Fitting a minibinder to a strand edge on an RPP8-like protein

An exposed beta strand poses a twofold chemical problem: its backbone needs hydrogen-bond partners, while its side chains need neighbors of suitable size and charge. On this domain of disease resistance RPP8-like protein 2, from fabids, the strand lay among aromatic rings and basic residues. All structures and outcomes here came from computed assessments of the interface, not from experiments.

Target sequence: MPELEKLSKLKSLYFFSGSYTGKTMVCSMGGFAQLEVLKFWMLHELEEWIVEEQAMRRLKKLEIRSCKNLKVSTGLKHLKTIRELKVKDMPVEFTKAINEIIPF

Starting binder: QNLIPGAFAHEEGEDLSSLSFRFPANLPSEEIVKEIKESFEEDFNVEIKVERKGDYYYFKVVRVLSENQ

In silico complex, binder last:
């Protein structure tokens, strides 16, 4: 993850089944500075997503679906620029947290 | 650029008309393949053709759509 978040030209990043291994994903402070689209699909090992302050400051579209063990999120309040949010087939704990933070 | 099978990364300035990627053919259903195709088409405003070859589904941009068609 640290190598990807330093790519200053990265605009879109999609993770599909089997592409990320680990229980925790951290988007570090100031990381992914140009990222506009982020998608997580079927990341079954992922249990926790941590978003530090000023991570993904330009993020406009977020889609998270079928990450059946992703129940814990921290720092979603830092995602202030999102214009499109799609959440499907996620644990209720995650869906509740993200819907309370990102008004649509 | 292939970082890991099943991951896709797009950088500013990359030519969308040459975009291609692949997924293992052991995905749960053809409906998931269709959803992946539609997701990319919506995000990049492109037309994608999907072909199954051996153990993979290959996704290839065949046309870049300018302004909503």
């Amino acid at each position: 993850m640290p190598e990807l978040e330093k790519l200053s030209k990265l605009k879109s990043l999609y993770f599909f089944s089997g592409s990320y291994t680990g229980k925790t994903m951290v988007c570090s402070m100031g990381g992914f500075a140009q990222l506009e689209v982020l998608k997580f699909w079927m990341l079954h090992e992922l249990e926790e997503w941590i978003v530090e302050e000023q991570a993904m400051r330009r993020l406009k579209k977020l889609e998270i679906r079928s990450c059946k063990n992703l129940k814990v999120s921290t720092g979603l309040k830092h995602l202030k620029t999102i214009r499109e949010l799609k959440v499907k087939d996620m644990p209720v704990e995650f869906t509740k947290a993200i819907n309370e933070i990102i008004p649509f | 650029q292939n970082l890991i099978p099943g991951a896709f990364a797009h950088e500013e300035g990359e030519d969308l008309s040459s975009l291609s990627f692949r997924f293992p053919a052991n995905l749960p259903s053809e409906e998931i393949v269709k959803e992946i195709k539609e997701s990319f088409e919506e995000d990049f405003n492109v037309e994608i053709k999907v072909e199954r070859k051996g153990d993979y589904y290959y996704f290839k941009v065949v046309r870049v759509l300018s302004e909503n068609q």

The 69-residue binder paired its first strand and flanking loops with the target's backbone from Lys9 to Phe16. Its helix covered the target's Tyr14 and Trp41 and presented acidic groups to nearby lysines and an arginine.

Round 1 put leucine in place of the binder's Ala7 and tyrosine in place of His10. The predicted verdict for binding was improvement. Alanine had only grazed the target's Phe15, whereas leucine packed against it, and Tyr10 kept the backbone hydrogen bonds to the target's Lys11 and Ser12. Extra hydrophobic contact may have helped, though neither mutation was tested alone. Both entered the running best.

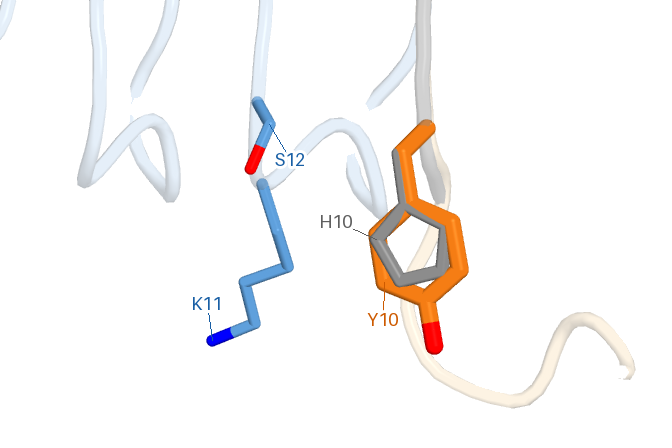
Tyrosine in place of His10 beside the target's Lys11 and Ser12, with the old side chain gray, the new one orange and target residues blue. Each close-up shows one of several predicted models, with close polar atoms joined by dashes; the description keeps to bonds found in a majority of the models.

Round 2 gave the binder glutamine in place of Pro5, glutamate in place of Tyr10, valine in place of Ile36 and tyrosine in place of Asp43. Compared with the running best, this produced much looser predicted binding. No reliable pose emerged. Asp43 had formed salt bridges with the target's Lys39 and Lys61, which neutral tyrosine could not reproduce.

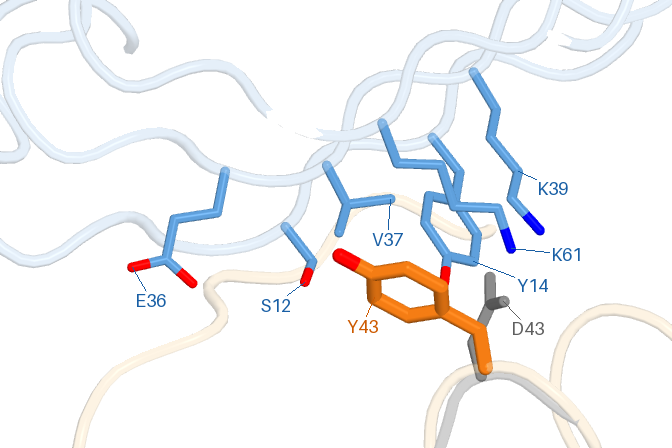
Tyrosine in place of Asp43, overlaid on the earlier pose near the target's Tyr14, Lys39 and Lys61.

Round 3 tried asparagine in place of Leu7, isoleucine in place of Phe8, aspartate in place of Leu27 and glutamine in place of Ile36. Versus the running best, this variant was predicted to be the weaker binder. Its placement was uncertain, but polar groups probably suited the target's Phe15, Phe16 and Trp41 less well than the binder's Leu7 and Ile36 had.

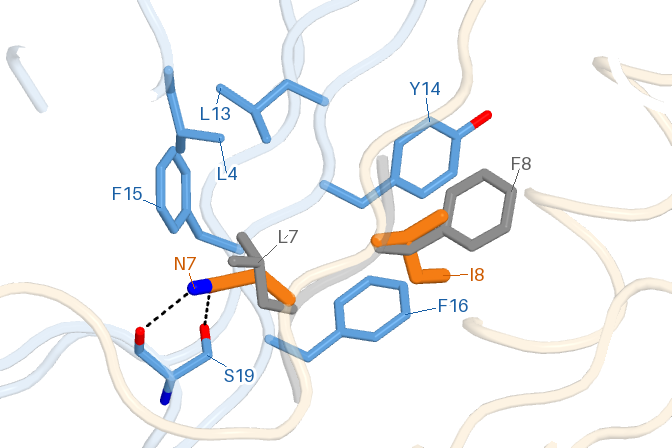
Asparagine in place of Leu7 and isoleucine in place of Phe8, near the target's Tyr14, Phe15 and Phe16.

Round 4 introduced lysine in place of both Pro5 and Leu27, glycine in place of Phe8 and leucine in place of Tyr10. The target was expected to find this a far looser partner. The binder could not be placed with confidence. Glycine removed the ring that had rested on the target's Tyr14 and may also have loosened the pairing strand.

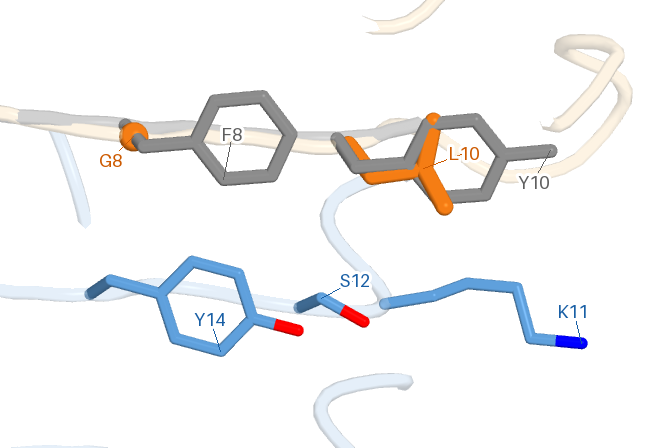
Leucine in place of Tyr10 and glycine in place of Phe8, beside the target's Lys11, Ser12 and Tyr14.

Round 5 put threonine in place of Gly6 and tyrosine in place of Phe8. The computed verdict was impaired binding. Threonine added packing on the target's Phe16 and hydrogen bonds to the backbone of its Ser17 and Ser19. Tyr8 kept its backbone bond to the target's Tyr14 but lost the packing there, which may have outweighed those gains.

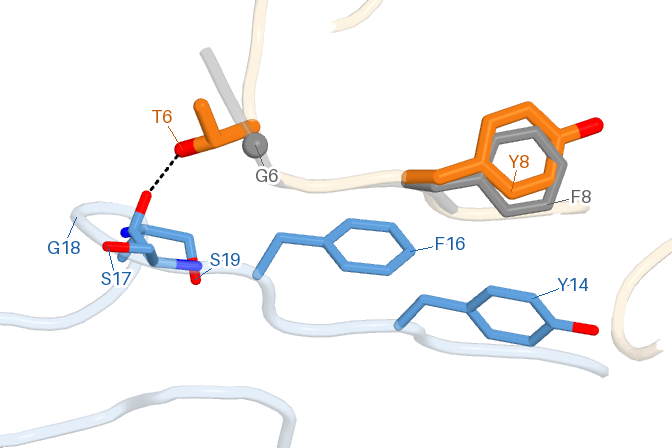
Threonine in place of Gly6 and tyrosine in place of Phe8, near the target's Tyr14, Phe16, Ser17 and Ser19.

Round 6 placed tyrosine in the binder in place of both Pro24 and Asp43. This produced looser modelled binding than the running best. Position 24 stayed peripheral. Tyr43 packed on the target's Val37 but gave up aspartate's hydrogen bond to the target's Tyr14 and salt bridges to Lys39 and Lys61, probably a poor trade in so basic a patch.

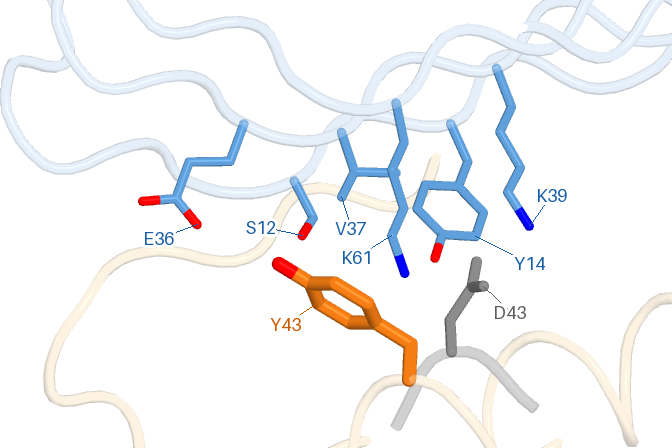
Tyrosine in place of Asp43 among the target's Tyr14, Val37, Lys39 and Lys61.

Round 7 tried asparagine in place of Glu35 and tyrosine in place of Phe44. The variant was predicted to bind more weakly than the running best. Asn35 still lay against the target's Trp41 but, being uncharged, lost the salt bridge to its Arg65. A new hydrogen bond from Tyr44 to the target's Ser12 apparently did not compensate.

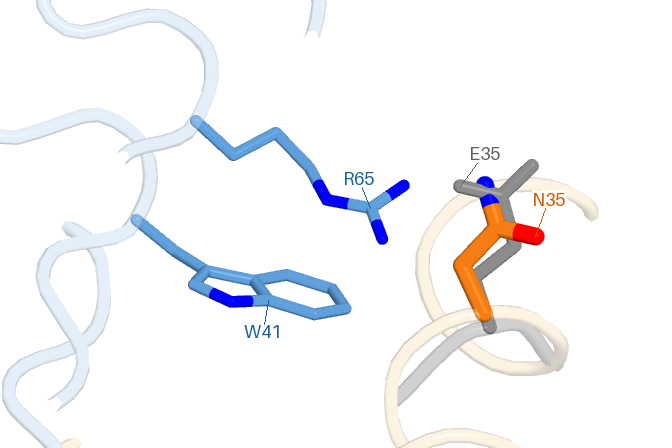
Asparagine in place of Glu35 beside the target's Trp41 and Arg65.

Round 8 introduced valine in place of Phe23 and leucine in place of Phe40. The target was expected to find this a much tighter partner. Valine surrendered most of the old packing on the target's Phe16, Ser17 and Met42, and Leu40 kept the target's Tyr14 but lost Phe16. Meanwhile the binder's Leu7, Phe21 and Pro28 gained contact with the target's Leu13, Phe16 and Met42, respectively. Smaller side chains may have let the surfaces settle together. Both mutations were carried forward.

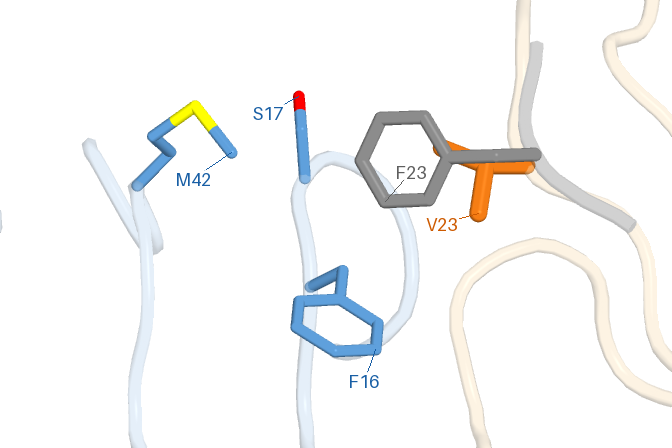
Valine in place of Phe23 near the target's Phe16, Ser17 and Met42.

Round 9 put proline in place of Ile4, leucine in place of Phe21, isoleucine in place of Val23 and lysine in place of Pro24. The predicted verdict was improved binding. Pro4 and Lys24 made no lasting contact, while Leu21 and Ile23 both packed on the target's Phe16. Isoleucine, slightly longer than valine, may have filled space beside that ring. The whole set joined the running best.

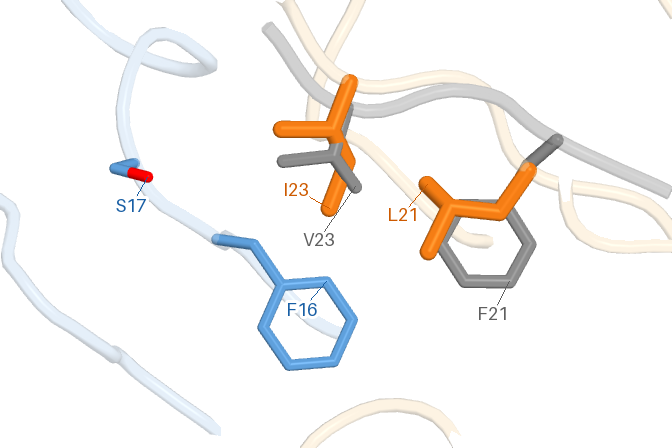
Isoleucine in place of Val23 and leucine in place of Phe21, beside the target's Phe16 and Ser17.

Round 10 gave the binder leucine in place of Pro5, valine in place of both Ala9 and Ile36, and aspartate in place of Leu27. This produced far looser computed binding. Val9 reached the target's Leu10, Asp27 hydrogen-bonded to its Ser17 and His44, and Val36 kept the existing contacts. The binder's Leu7 slipped off the target's Leu13, but the contacts hardly explained so large a drop.

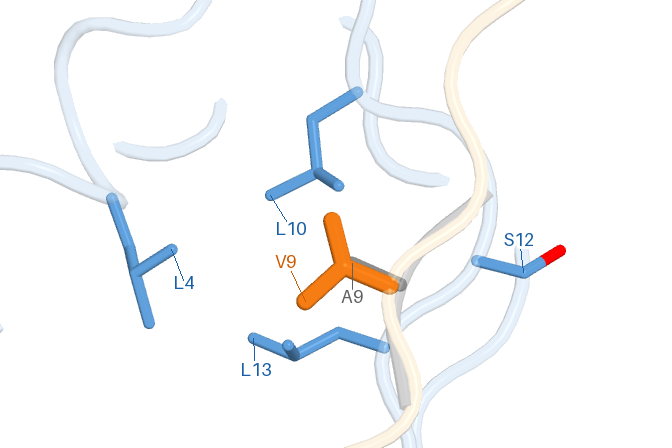
Valine in place of Ala9 near the target's Leu10, Ser12 and Leu13.

Round 11 tried asparagine in place of Gln1, arginine in place of Glu12, valine in place of Pro28 and arginine in place of Lys60. Versus the running best, this variant was predicted to be the stronger binder. Arg12 kept the backbone bond to the target's Lys9, packed on its Lys11 and Gln34, hydrogen-bonded to the Gln34 backbone and formed a salt bridge with its Glu36. The other mutations made little or no contact, so Arg12 was the likeliest contributor, though it was not isolated. All were kept.

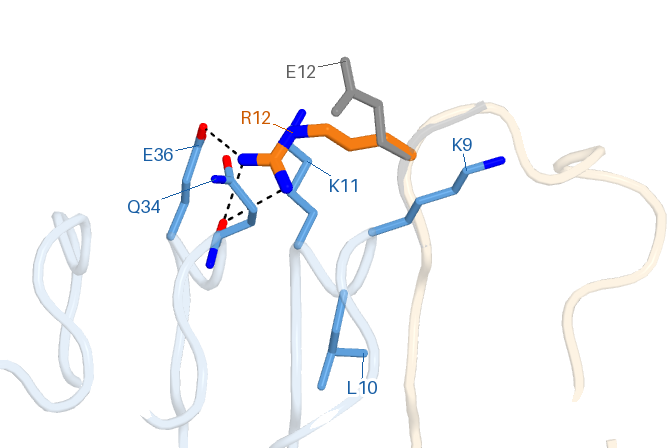
Arginine in place of Glu12 among the target's Lys9, Lys11, Gln34 and Glu36.

Round 12 introduced phenylalanine in place of Leu21, methionine in place of Ile23, alanine in place of Val28 and tyrosine in place of Asp43. The target was expected to find this a much looser partner. Phe21 still packed on the target's Phe16, but Met23 only brushed it. Tyr43 again exchanged polar bonds with the target's Tyr14 and Lys39 for contact with Val37. Both losses plausibly mattered.

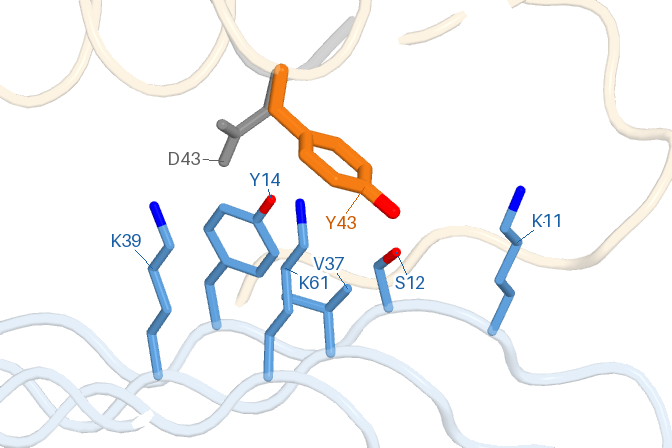
Tyrosine in place of Asp43 near the target's Tyr14, Val37 and Lys39.

Round 13 put phenylalanine in place of Leu7, aspartate in place of Glu11, leucine in place of Ile32 and alanine in place of Leu40. The modelled verdict was severe impairment. No dependable pose remained to inspect. Phenylalanine may have crowded the target's Leu13 and Phe15, and alanine was probably too short to cover its Tyr14.

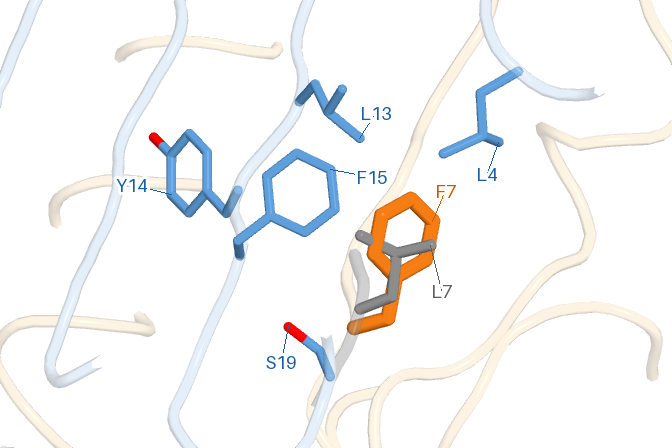
Phenylalanine in place of Leu7 near the target's Leu13 and Phe15.

Round 14 gave the binder leucine in place of Phe8, alanine in place of both Glu35 and Asp43, and arginine in place of Phe44. This produced much looser predicted binding. The arrangement of the complex was unresolved. The mutations removed the rings that had packed on the target's Tyr14 and the acids that had paired with its Arg65 and Lys39.

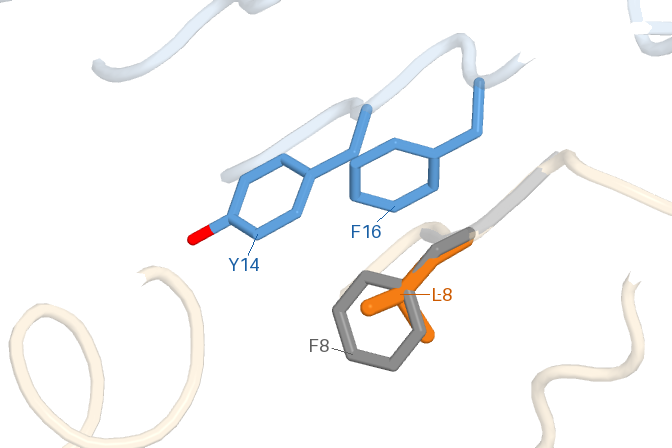
Leucine in place of Phe8 beside the target's Tyr14 and Phe16.

Round 15 tried tyrosine in place of Phe8, methionine in place of Glu11, aspartate in place of Leu27 and isoleucine in place of Phe44. The variant was computed to be the weaker binder. Tyr8 preserved the old contacts and Met11 additionally reached the target's Leu7. However, Ile44 lost the target's Tyr14, Asp27 scarcely met its Ser17, and the binder's Arg12 lost part of its hold, together a plausible net cost.

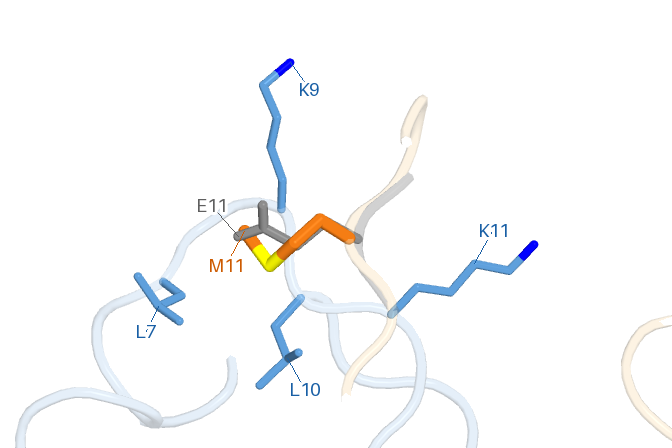
Methionine in place of Glu11 near the target's Leu7, Lys9 and Leu10.

Round 16 introduced asparagine in place of Leu7, isoleucine in place of Ala9, tryptophan in place of Tyr10 and glutamine in place of Glu11. The target was expected to find this a far looser partner. No trustworthy pose was obtained. Every mutation lay in the pairing strand, and polar asparagine seemed ill suited to the target's Leu13 and Phe15.

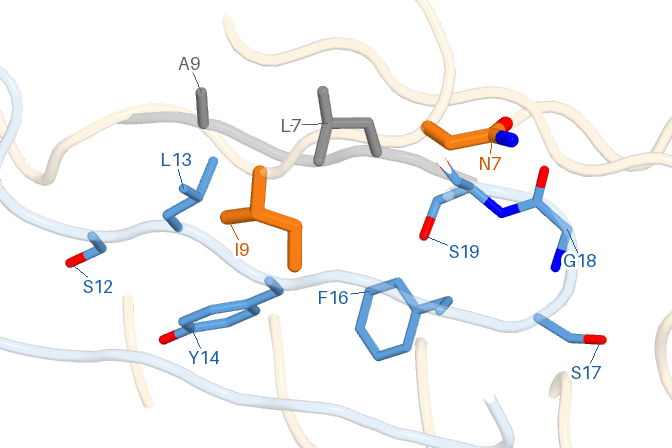
Asparagine in place of Leu7 and isoleucine in place of Ala9, overlaid on the earlier pose near the target's Ser12, Leu13 and Tyr14.

Round 17 put aspartate in place of Tyr10, tyrosine in place of Leu21, isoleucine in place of Asp43 and methionine in place of Phe44. The predicted verdict was marked impairment. The binding geometry was uncertain, but aspartate tends to disfavor strands, and isoleucine could offer no polar bond to the target's Tyr14 or Lys39.

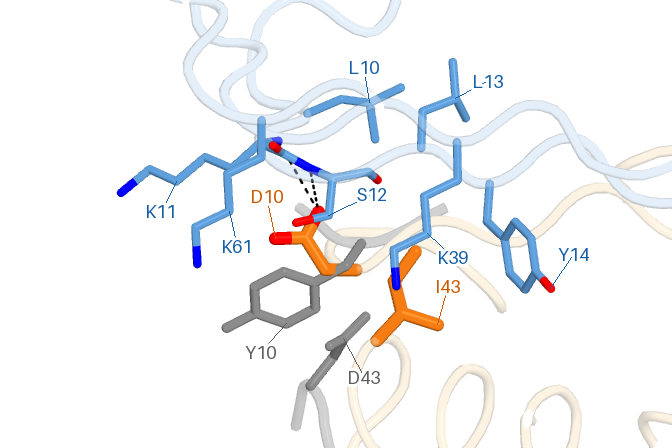
Aspartate in place of Tyr10 and isoleucine in place of Asp43, near the target's Lys11, Tyr14 and Lys39.

Round 18 gave the binder valine in place of Ile32 and arginine in place of Ser39. This produced looser modelled binding. Valine still packed on the target's Met42. Serine had hydrogen-bonded to the target's Lys39 and rested on its Trp41. Arginine lost both contacts and, despite a salt bridge to the target's Glu63, was probably repelled by its Lys39 and Arg65.

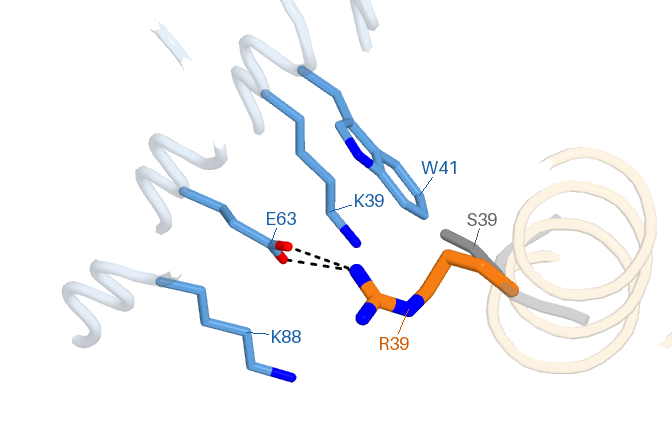
Arginine in place of Ser39 near the target's Lys39, Trp41 and Glu63.

Round 19 tried tyrosine in place of both Phe8 and Glu11. Versus the running best, the variant was predicted to be the weaker binder. Both positions kept their contacts and Tyr11 also reached the target's Leu7, so the contacts did not explain the decline. Every variant carrying Tyr8 had fared worse, though always alongside other mutations.

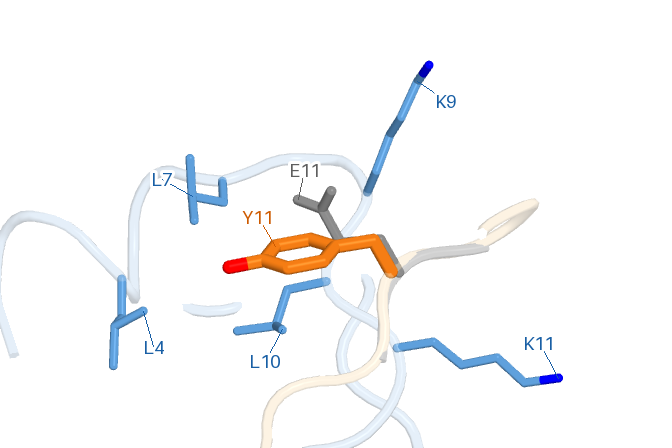
Tyrosine in place of Glu11 near the target's Leu7, Lys9 and Leu10.

The best design overall came from round 11 and accumulated the mutations of rounds 1, 8, 9 and 11. It had a confidently modelled interface and far better predicted binding than the starting binder.

Final binder: NNLPPGLFAYERGEDLSSLSLRIKANLVSEEIVKEIKESLEEDFNVEIKVERKGDYYYFRVVRVLSENQ

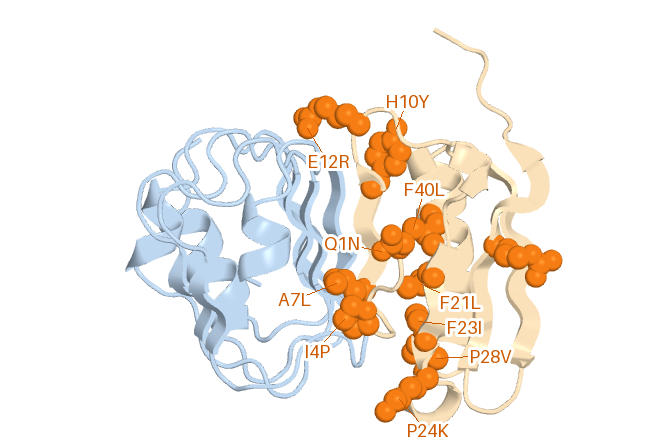
The final complex, with the target pale blue, the binder pale orange and side chains that differ from the start as orange spheres.

For this target, the predictions favored backbone pairing through the binder's Gly6, Phe8, Tyr10 and Arg12, with leucine at position 7 against the target's Leu13 and Phe15. They favored the binder's Phe8, Leu40 and Phe44 around the target's Tyr14, and medium-sized aliphatic side chains at positions 21, 23, 32 and 36 over the target's Phe16, Trp41 and Met42.

The preferred charges followed their surroundings: binder Arg12 toward target Glu36, binder Glu35 toward target Arg65, and binder Asp43 and small, polar Ser39 toward target Lys39. Since mutations always came in groups, these preferences remain inferences. The predictions argued against removing those acids, adding positive charge at position 39, putting polar groups at positions 7 or 36, replacing Phe8, and assuming that a bigger side chain or an extra contact means a better fit.